Biochemist: What surface does this minibinder cover on its target, the inhibitor of vertebrate lysozyme from Pseudomonadota?

The target sequence is: MSFNPMQGASVMKKTLIALFLSFTMLSAYAQSDLTVSSLATHNETKAAFEKMVGKHPLPRWVTEGGTHSQNRQVNIDGKHFLVLNACKPHDCAAQNIAVLYSAEAKKMAGVFSTRDDKASSQTLIWLNMDDDLSIDGKTVLLAALTGSLENHPDQFNFK

The starting binder is: MSASYEYEVVKRIEIGEDVTLIILRDREGRKYFVVLRPGEPSKHMDAEEVIRKYREYLSEETLEEILS

Predicted starting complex, target first:
């Protein structure tokens, strides 16, 4: 009975590493078809979307369809979140929304931005931001609104 | 999203317990500041306003970053 612990250990380590890596590599573009308006209308997400919006009087384009950008994935508190953006059709500078969504965490939170170029002012309305997401969630949502998430996607993963 | 973005996040600095400073830059390179705290609304501030409101949270290094 020959004893080759190094060959067996090496094979097992390679197998475990390969299984672990393949398990973690797929998330971002498999979720790429969701939009802010689809969150509002899909059976799986519309209740969470309604809870997120609450009584905030958001404009109709948010649920009917805006100009959306490519979705991103971030990690917050060990959970994977999808980040979605949309803006007012033909007037993206004036009104913009970003949403954090995780089906696993059962969380949907966002920010709605209104800009008045004449007054050089911007108002941010936070949507369903609880204490668990408060600082890191707001940081990611601001990065999404400003384009920084798109430009620096690896800088917005938290713990 | 084409021309909708006016600001880029430059830096995130923890300045206190659950108090975070975000430094932003517009397309002309001007800096703006947001302070994040749980449960509070946020607005963009210039350097004078953020220093006036949050001086107790700002180290010398953070002040240099704000004013640079």
């Amino acid at each position: 009975m020959s004893f080759n612990p190094m060959q067996g250990a090496s094979v097992m380590k390679k197998t475990l590493i390969a299984l672990f890596l393949s398990f973690t590599m797929l998330s971002a573009y498999a979720q790429s078809d969701l939009t802010v308006s689809s969150l509002a209308t899909h059976n799986e997400t519309k209740a969470a979307f309604e809870k997120m919006v609450g009584k905030h009087p958001l404009p109709r384009w948010v649920t009917e369809g805006g100009t959306h950008s490519q979705n991103r994935q971030v990690n917050i508190d060990g959970k994977h979140f999808l980040v979605l953006n949309a803006c007012k059709p033909h007037d993206c500078a004036a009104q913009n929304i970003a949403v954090l969504y995780s089906a696993e965490a059962k969380k949907m939170a966002g920010v709605f931005s209104t800009r008045d170029d004449k007054a050089s002012s911007q108002t941010l309305i936070w949507l369903n931001m609880d204490d668990d997401l408060s600082i890191d969630g707001k940081t990611v949502l601001l990065a999404a609104l400003t384009g920084s998430l798109e430009n620096h996607p690896d800088q917005f993963n938290f713990k | 999203m084409s021309a909708s973005y006016e600001y880029e996040v430059v830096k995130r600095i923890e300045i206190g317990e659950d108090v975070t400073l975000i430094i932003l830059r517009d397309r002309e390179g001007r800096k703006y500041f947001v302070v994040l705290r749980p449960g509070e609304p946020s607005k963009h501030m210039d350097a004078e306003e953020v220093i006036r409101k949050y001086r107790e949270y700002l180290s010398e290094e953070t002040l240099e970053e704000i004013l640079s």

Structural biologist: It covers a partly hydrophobic helix, the loops after it and a neighbouring strand. All structures and binding outcomes here are computed predictions, not experimental measurements.

Biochemist: The first round is S4L, in the binder's opening loop. What happens?

Structural biologist: Predicted affinity is about the same. Ser4 has no stable partner, and leucine only grazes target residues such as Cys92 and Leu145. The start remains the running best.

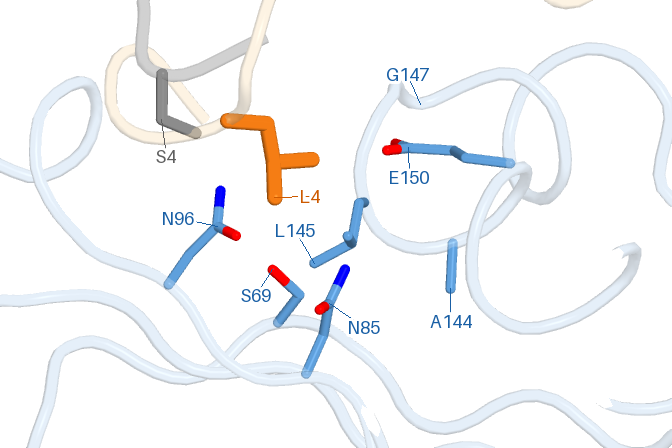
S4L near target Ser69 and Leu145, with the old side chain gray, the new one orange and target residues blue. Each close-up shows one of several predicted models, with close polar atoms joined by dashes; the text goes by what most predictions agree on, which may be fewer bonds.

Biochemist: And E6Q, in the same loop?

Structural biologist: Predicted affinity holds level. Glu6 forms a salt bridge with target Arg115 but lies near the negative Asp117. Removing its charge may cancel both attraction and repulsion, though the variant's pose is uncertain.

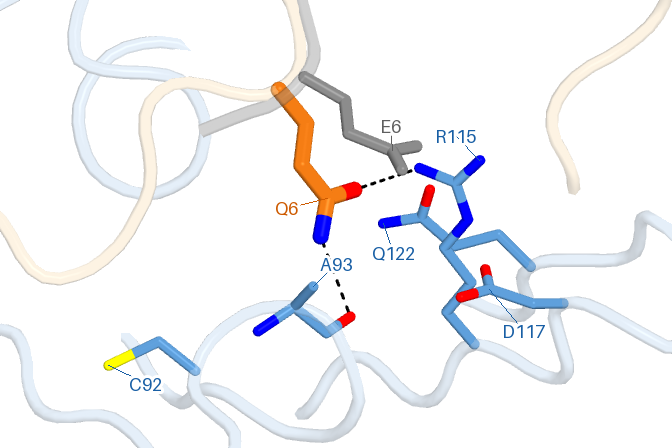
E6Q beside target Arg115 and Asp117.

Biochemist: What about R12Y, on the first strand?

Structural biologist: Predicted affinity falls. Arg12 makes a salt bridge to target Asp136, hydrogen-bonds to Thr139 and rests against Phe158. Tyrosine cannot supply that charge, a plausible cause, although the variant has no reliable placement.

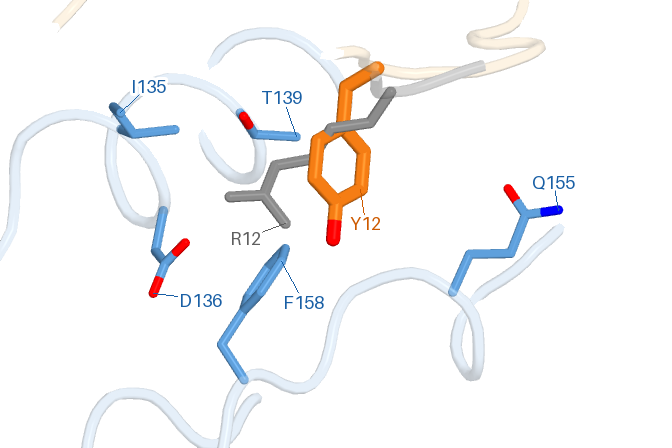
R12Y with target Asp136, Thr139 and Phe158.

Biochemist: How does V9Y fare, on that strand too?

Structural biologist: The model finds it about as likely to bind. Tyrosine keeps valine's backbone hydrogen bond to target Ser148 and contact with Phe156, but leans on Thr139 instead of Ala143.

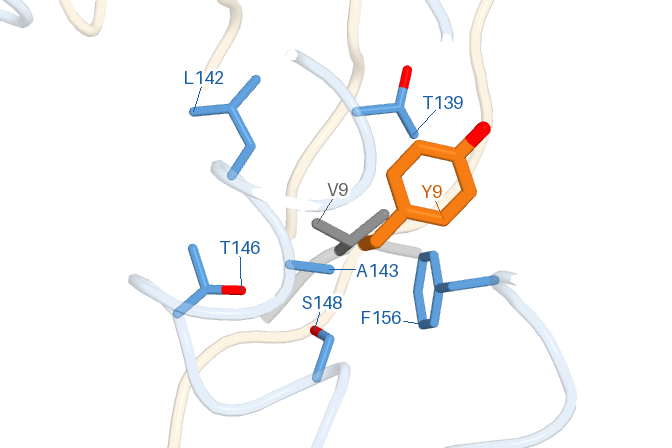
V9Y among target Thr139, Ala143 and Phe156.

Biochemist: And S42F, in the loop after the third strand?

Structural biologist: Predicted affinity is lower. Ser42 sits against target Trp126. A phenyl ring may crowd that spot, but no dependable pose confirms it.

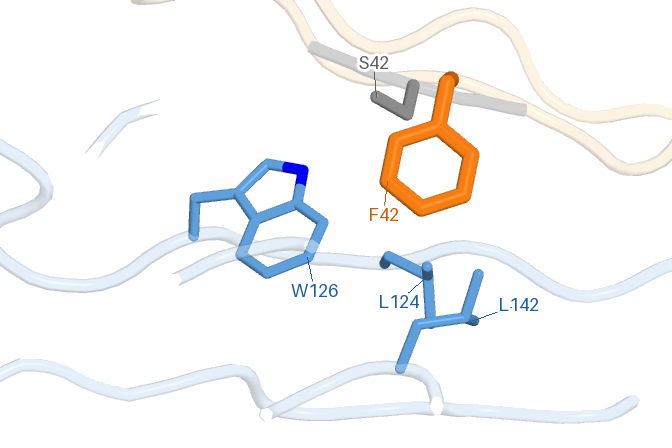
S42F beside target Leu124 and Trp126.

Biochemist: What does P38D do, earlier in that loop?

Structural biologist: It makes binding less likely, by the model. Pro38 touches target Ser134. The variant's placement is unclear, but aspartate might be unwelcome near target Asp131.

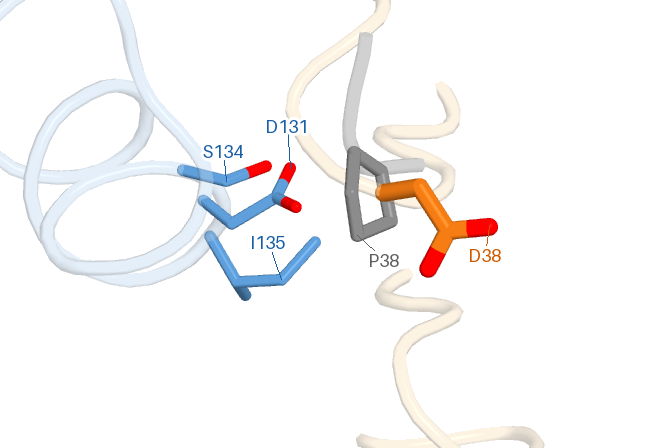
P38D overlaid on the earlier pose, near target Asp131 and Ser134.

Biochemist: Back on the first strand, what about R12Q?

Structural biologist: Predicted affinity falls, and the pose is unresolved. Glutamine can hydrogen-bond but, like tyrosine, cannot form a salt bridge with target Asp136. Both results suggest that the positive charge matters.

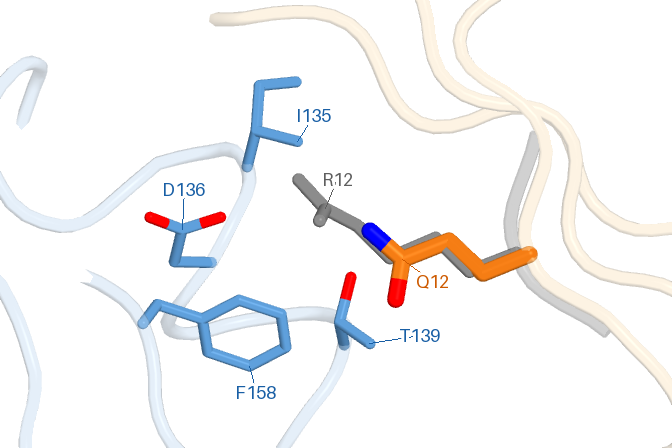
R12Q overlaid on the earlier pose, near target Asp136 and Thr139.

Biochemist: And I22Q, on the second strand?

Structural biologist: This mutation lowers predicted affinity. Ile22 meets target Leu142, and burying a polar amide there is probably costly, though the model cannot place the variant firmly.

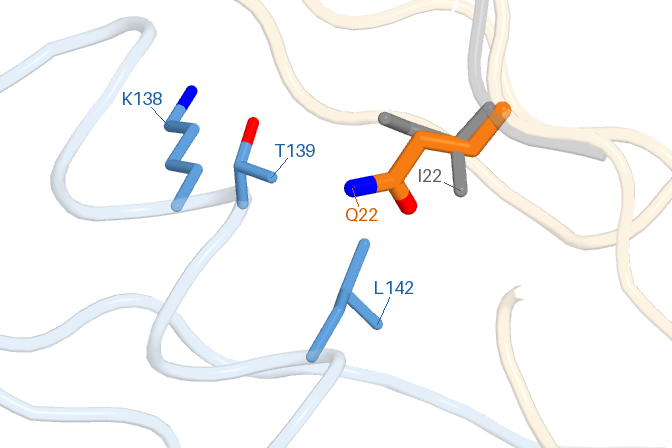
I22Q overlaid on the earlier pose, near target Thr139 and Leu142.

Biochemist: What comes of T20Y, on the same strand?

Structural biologist: Little changes in predicted affinity. Thr20 lies against target Ile135; whether tyrosine does likewise is uncertain.

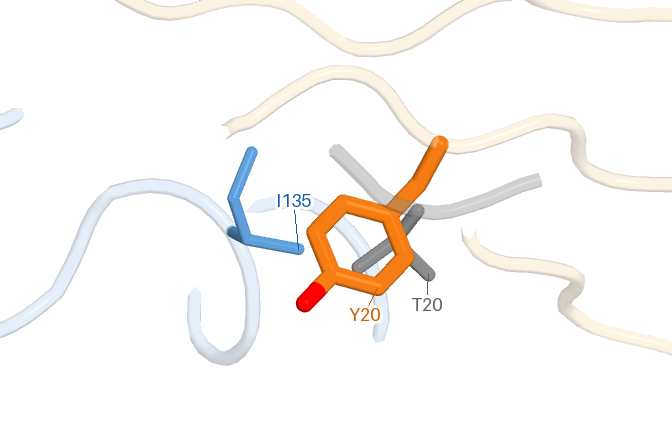
T20Y beside target Ile135.

Biochemist: How about the loop mutation P38V?

Structural biologist: Predicted affinity stays similar. Valine only brushes target Asp131, Ser134 and Lys138. Proline's contact with Ser134 thus seems dispensable, suggesting that the earlier loss comes from aspartate itself.

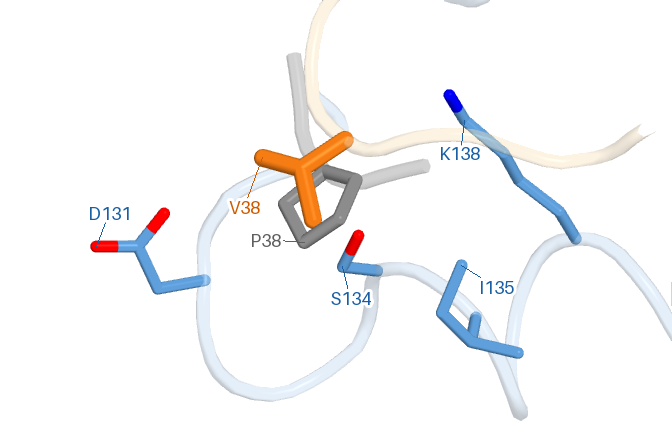
P38V near target Asp131, Ser134 and Lys138.

Biochemist: And L36R, on the third strand?

Structural biologist: By the model, it is less likely to bind. Leu36 rests along target Lys138, so arginine could bring like charges together, an inference with no trustworthy pose behind it. The start is still the running best.

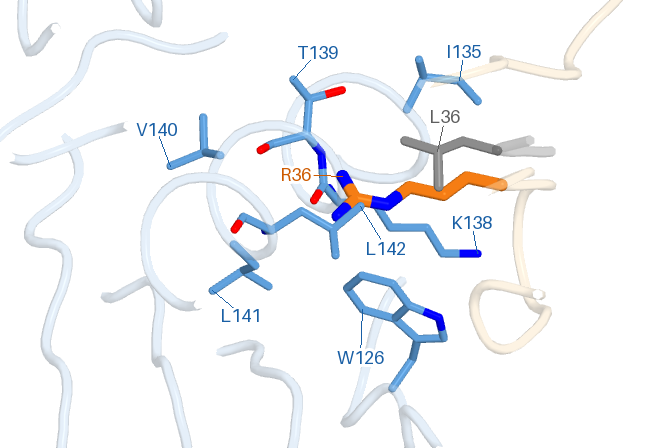
L36R overlaid on the earlier pose, near target Trp126 and Lys138.

Biochemist: What does V9I give, on the first strand?

Structural biologist: Predicted affinity rises sharply, making this the running best. Isoleucine keeps valine's contacts with target Ala143 and Ser148 and reaches Leu142. Its extra carbon seems to fill hydrophobic space that tyrosine's flat ring does not. Elsewhere, binder Val34 meets target Leu124, binder His44 switches to backbone pairing with target Gln122, and binder Tyr7 loses its hydrogen bond to target Thr146.

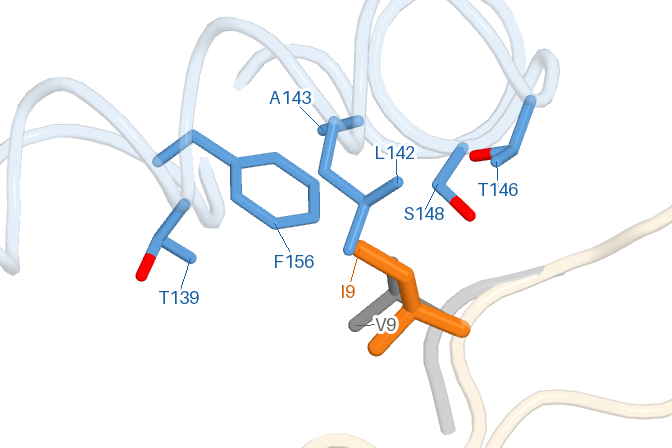
V9I among target Leu142, Ala143 and Ser148.

Biochemist: With Ile9 carried forward, what about S2T, near the amino terminus?

Structural biologist: Predicted affinity is essentially unchanged, so serine stays. It only skims target Cys92, and threonine finds no lasting contact.

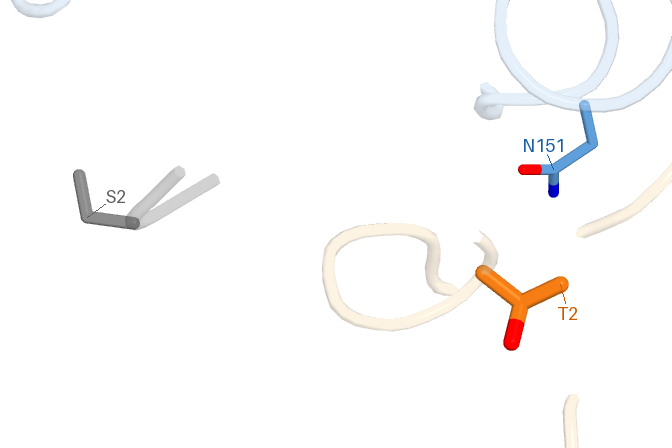
S2T near target Asn151, with the old binder overlaid on the new pose.

Biochemist: And S4L on this background?

Structural biologist: Now predicted affinity is higher, and Leu4 joins the running best. Where serine has no consistent partner, leucine settles against target Cys92. The same mutation is neutral with Val9, so its value apparently depends on the surrounding interface.

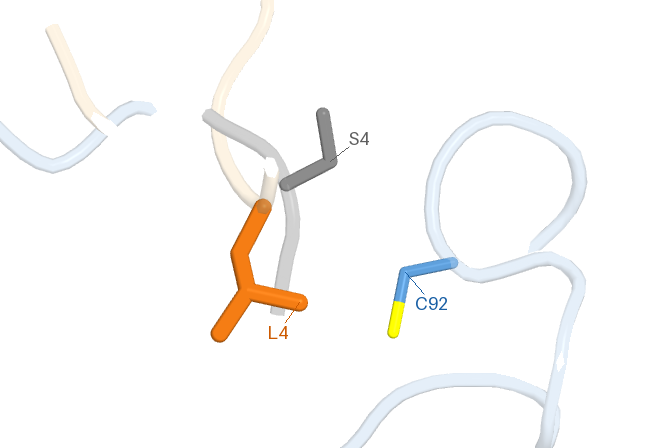
S4L beside target Cys92.

Biochemist: What about Y5T, next door?

Structural biologist: Predicted affinity falls. Tyr5 hydrogen-bonds to target Ser69 and covers Leu145, Thr146 and Gly147. The smaller threonine scarcely reaches Thr146, so lost coverage is a likely cause.

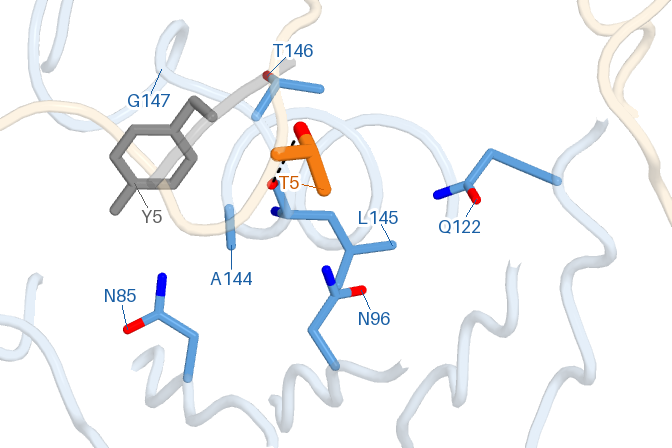
Y5T near target Leu145, Thr146 and Gly147.

Biochemist: How does S42A do, in the later loop?

Structural biologist: It is far less likely to bind, by the model, and has no settled pose. In the running best, Ser42 pairs its backbone with target Leu124 and hydrogen-bonds to Trp126. Alanine and phenylalanine both lack the hydroxyl, which may explain the two losses better than size does.

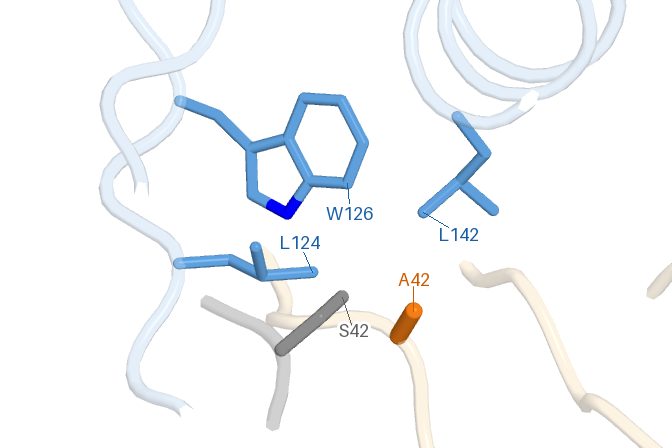
S42A beside target Leu124 and Trp126.

Biochemist: And the adjacent P41L?

Structural biologist: Predicted affinity falls steeply. Pro41 makes only glancing contact with target Leu124 and Trp126, and the variant's position is uncertain, so contacts don't explain this. Proline may hold the loop in shape.

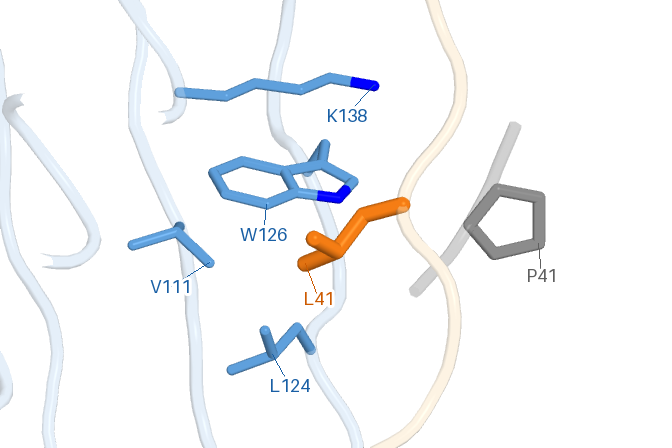
P41L overlaid on the earlier pose, near target Leu124 and Trp126.

Biochemist: What about K43I, also in that loop?

Structural biologist: Predicted affinity is much lower. Lys43 lightly touches target Gln122, Thr123 and Leu124; isoleucine grazes only Gln122. Binder Glu6 and Val34 also lose contact with target Ala93 and Leu124, respectively. These modest changes hardly account for so large a drop.

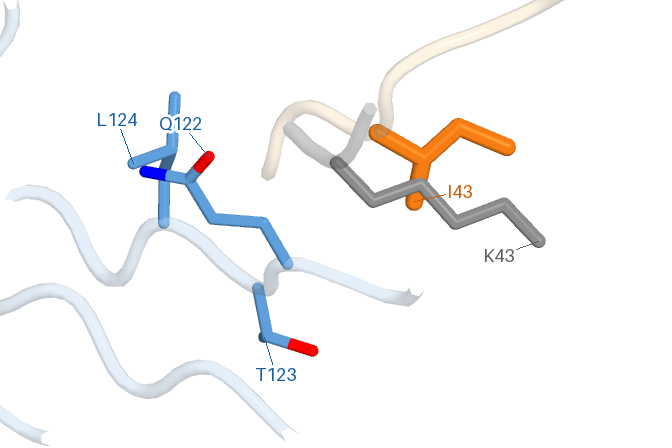
K43I alongside target Gln122, Thr123 and Leu124.

Biochemist: And the round with Y7L, in the opening loop?

Structural biologist: Predicted affinity rises, and the mutation is kept. Tyr7 lies against target Gln122 and Thr146, whereas Leu7 forms a backbone hydrogen bond with Gly147. Binder Met1 and Leu4 gain backbone hydrogen bonds to target Arg115 and Gln122, respectively, while binder Tyr5 leaves target Ser69, Leu145 and Thr146. The benefit may come from the whole loop resettling.

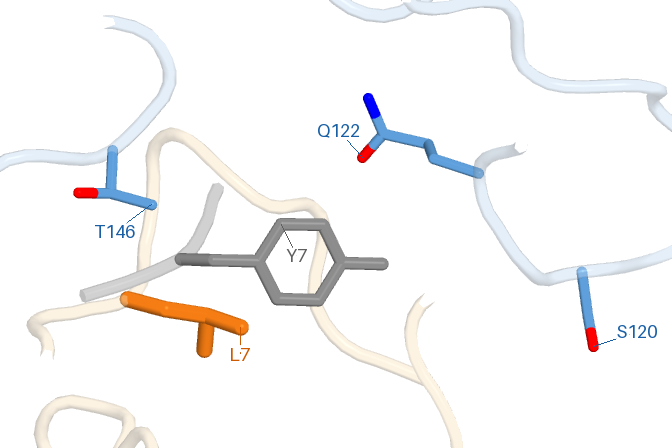
Y7L near target Gln122 and Thr146.

Biochemist: Which design ranks highest overall?

Structural biologist: The one combining S4L, Y7L and V9I, with a confidently modelled interface and far higher predicted affinity than the start.

Its sequence is: MSALYELEIVKRIEIGEDVTLIILRDREGRKYFVVLRPGEPSKHMDAEEVIRKYREYLSEETLEEILS

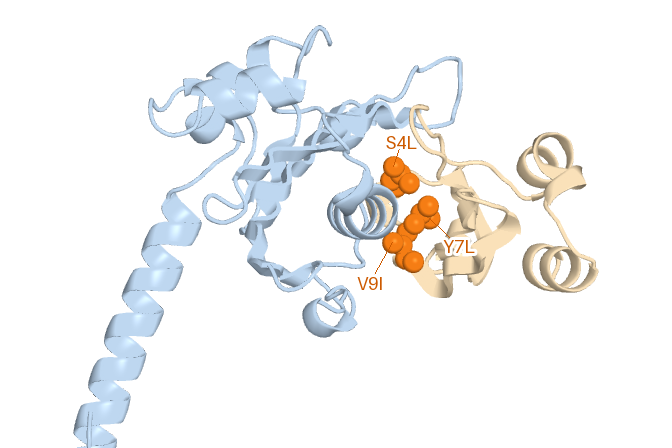
The final complex, with the target pale blue, the binder pale orange and the side chains from S4L, Y7L and V9I as orange spheres.

Biochemist: So what does this target want from a binder?

Structural biologist: The predictions favor aliphatic side chains around target Leu142, supplied by binder Ile9, Ile22, Val34 and, in the final pose, Leu4. At position 9, isoleucine outranks both valine and tyrosine. Binder Leu36 extends the packing to target Trp126 and Lys138.

They also favor polar anchors: binder Arg12 against target Asp136, and binder Ser42 against target Leu124 and Trp126, with its own neighbours Pro41 and Lys43 intact. In the opening loop they prefer leucine at 4 and 7, and tyrosine over threonine at 5, though that comparison precedes the loop's rearrangement.

The changes to avoid in the binder, by the model, are removing the charge at 12, a polar residue at 22, a positive one at 36, aspartate at 38, and nonpolar replacements at 41 through 43.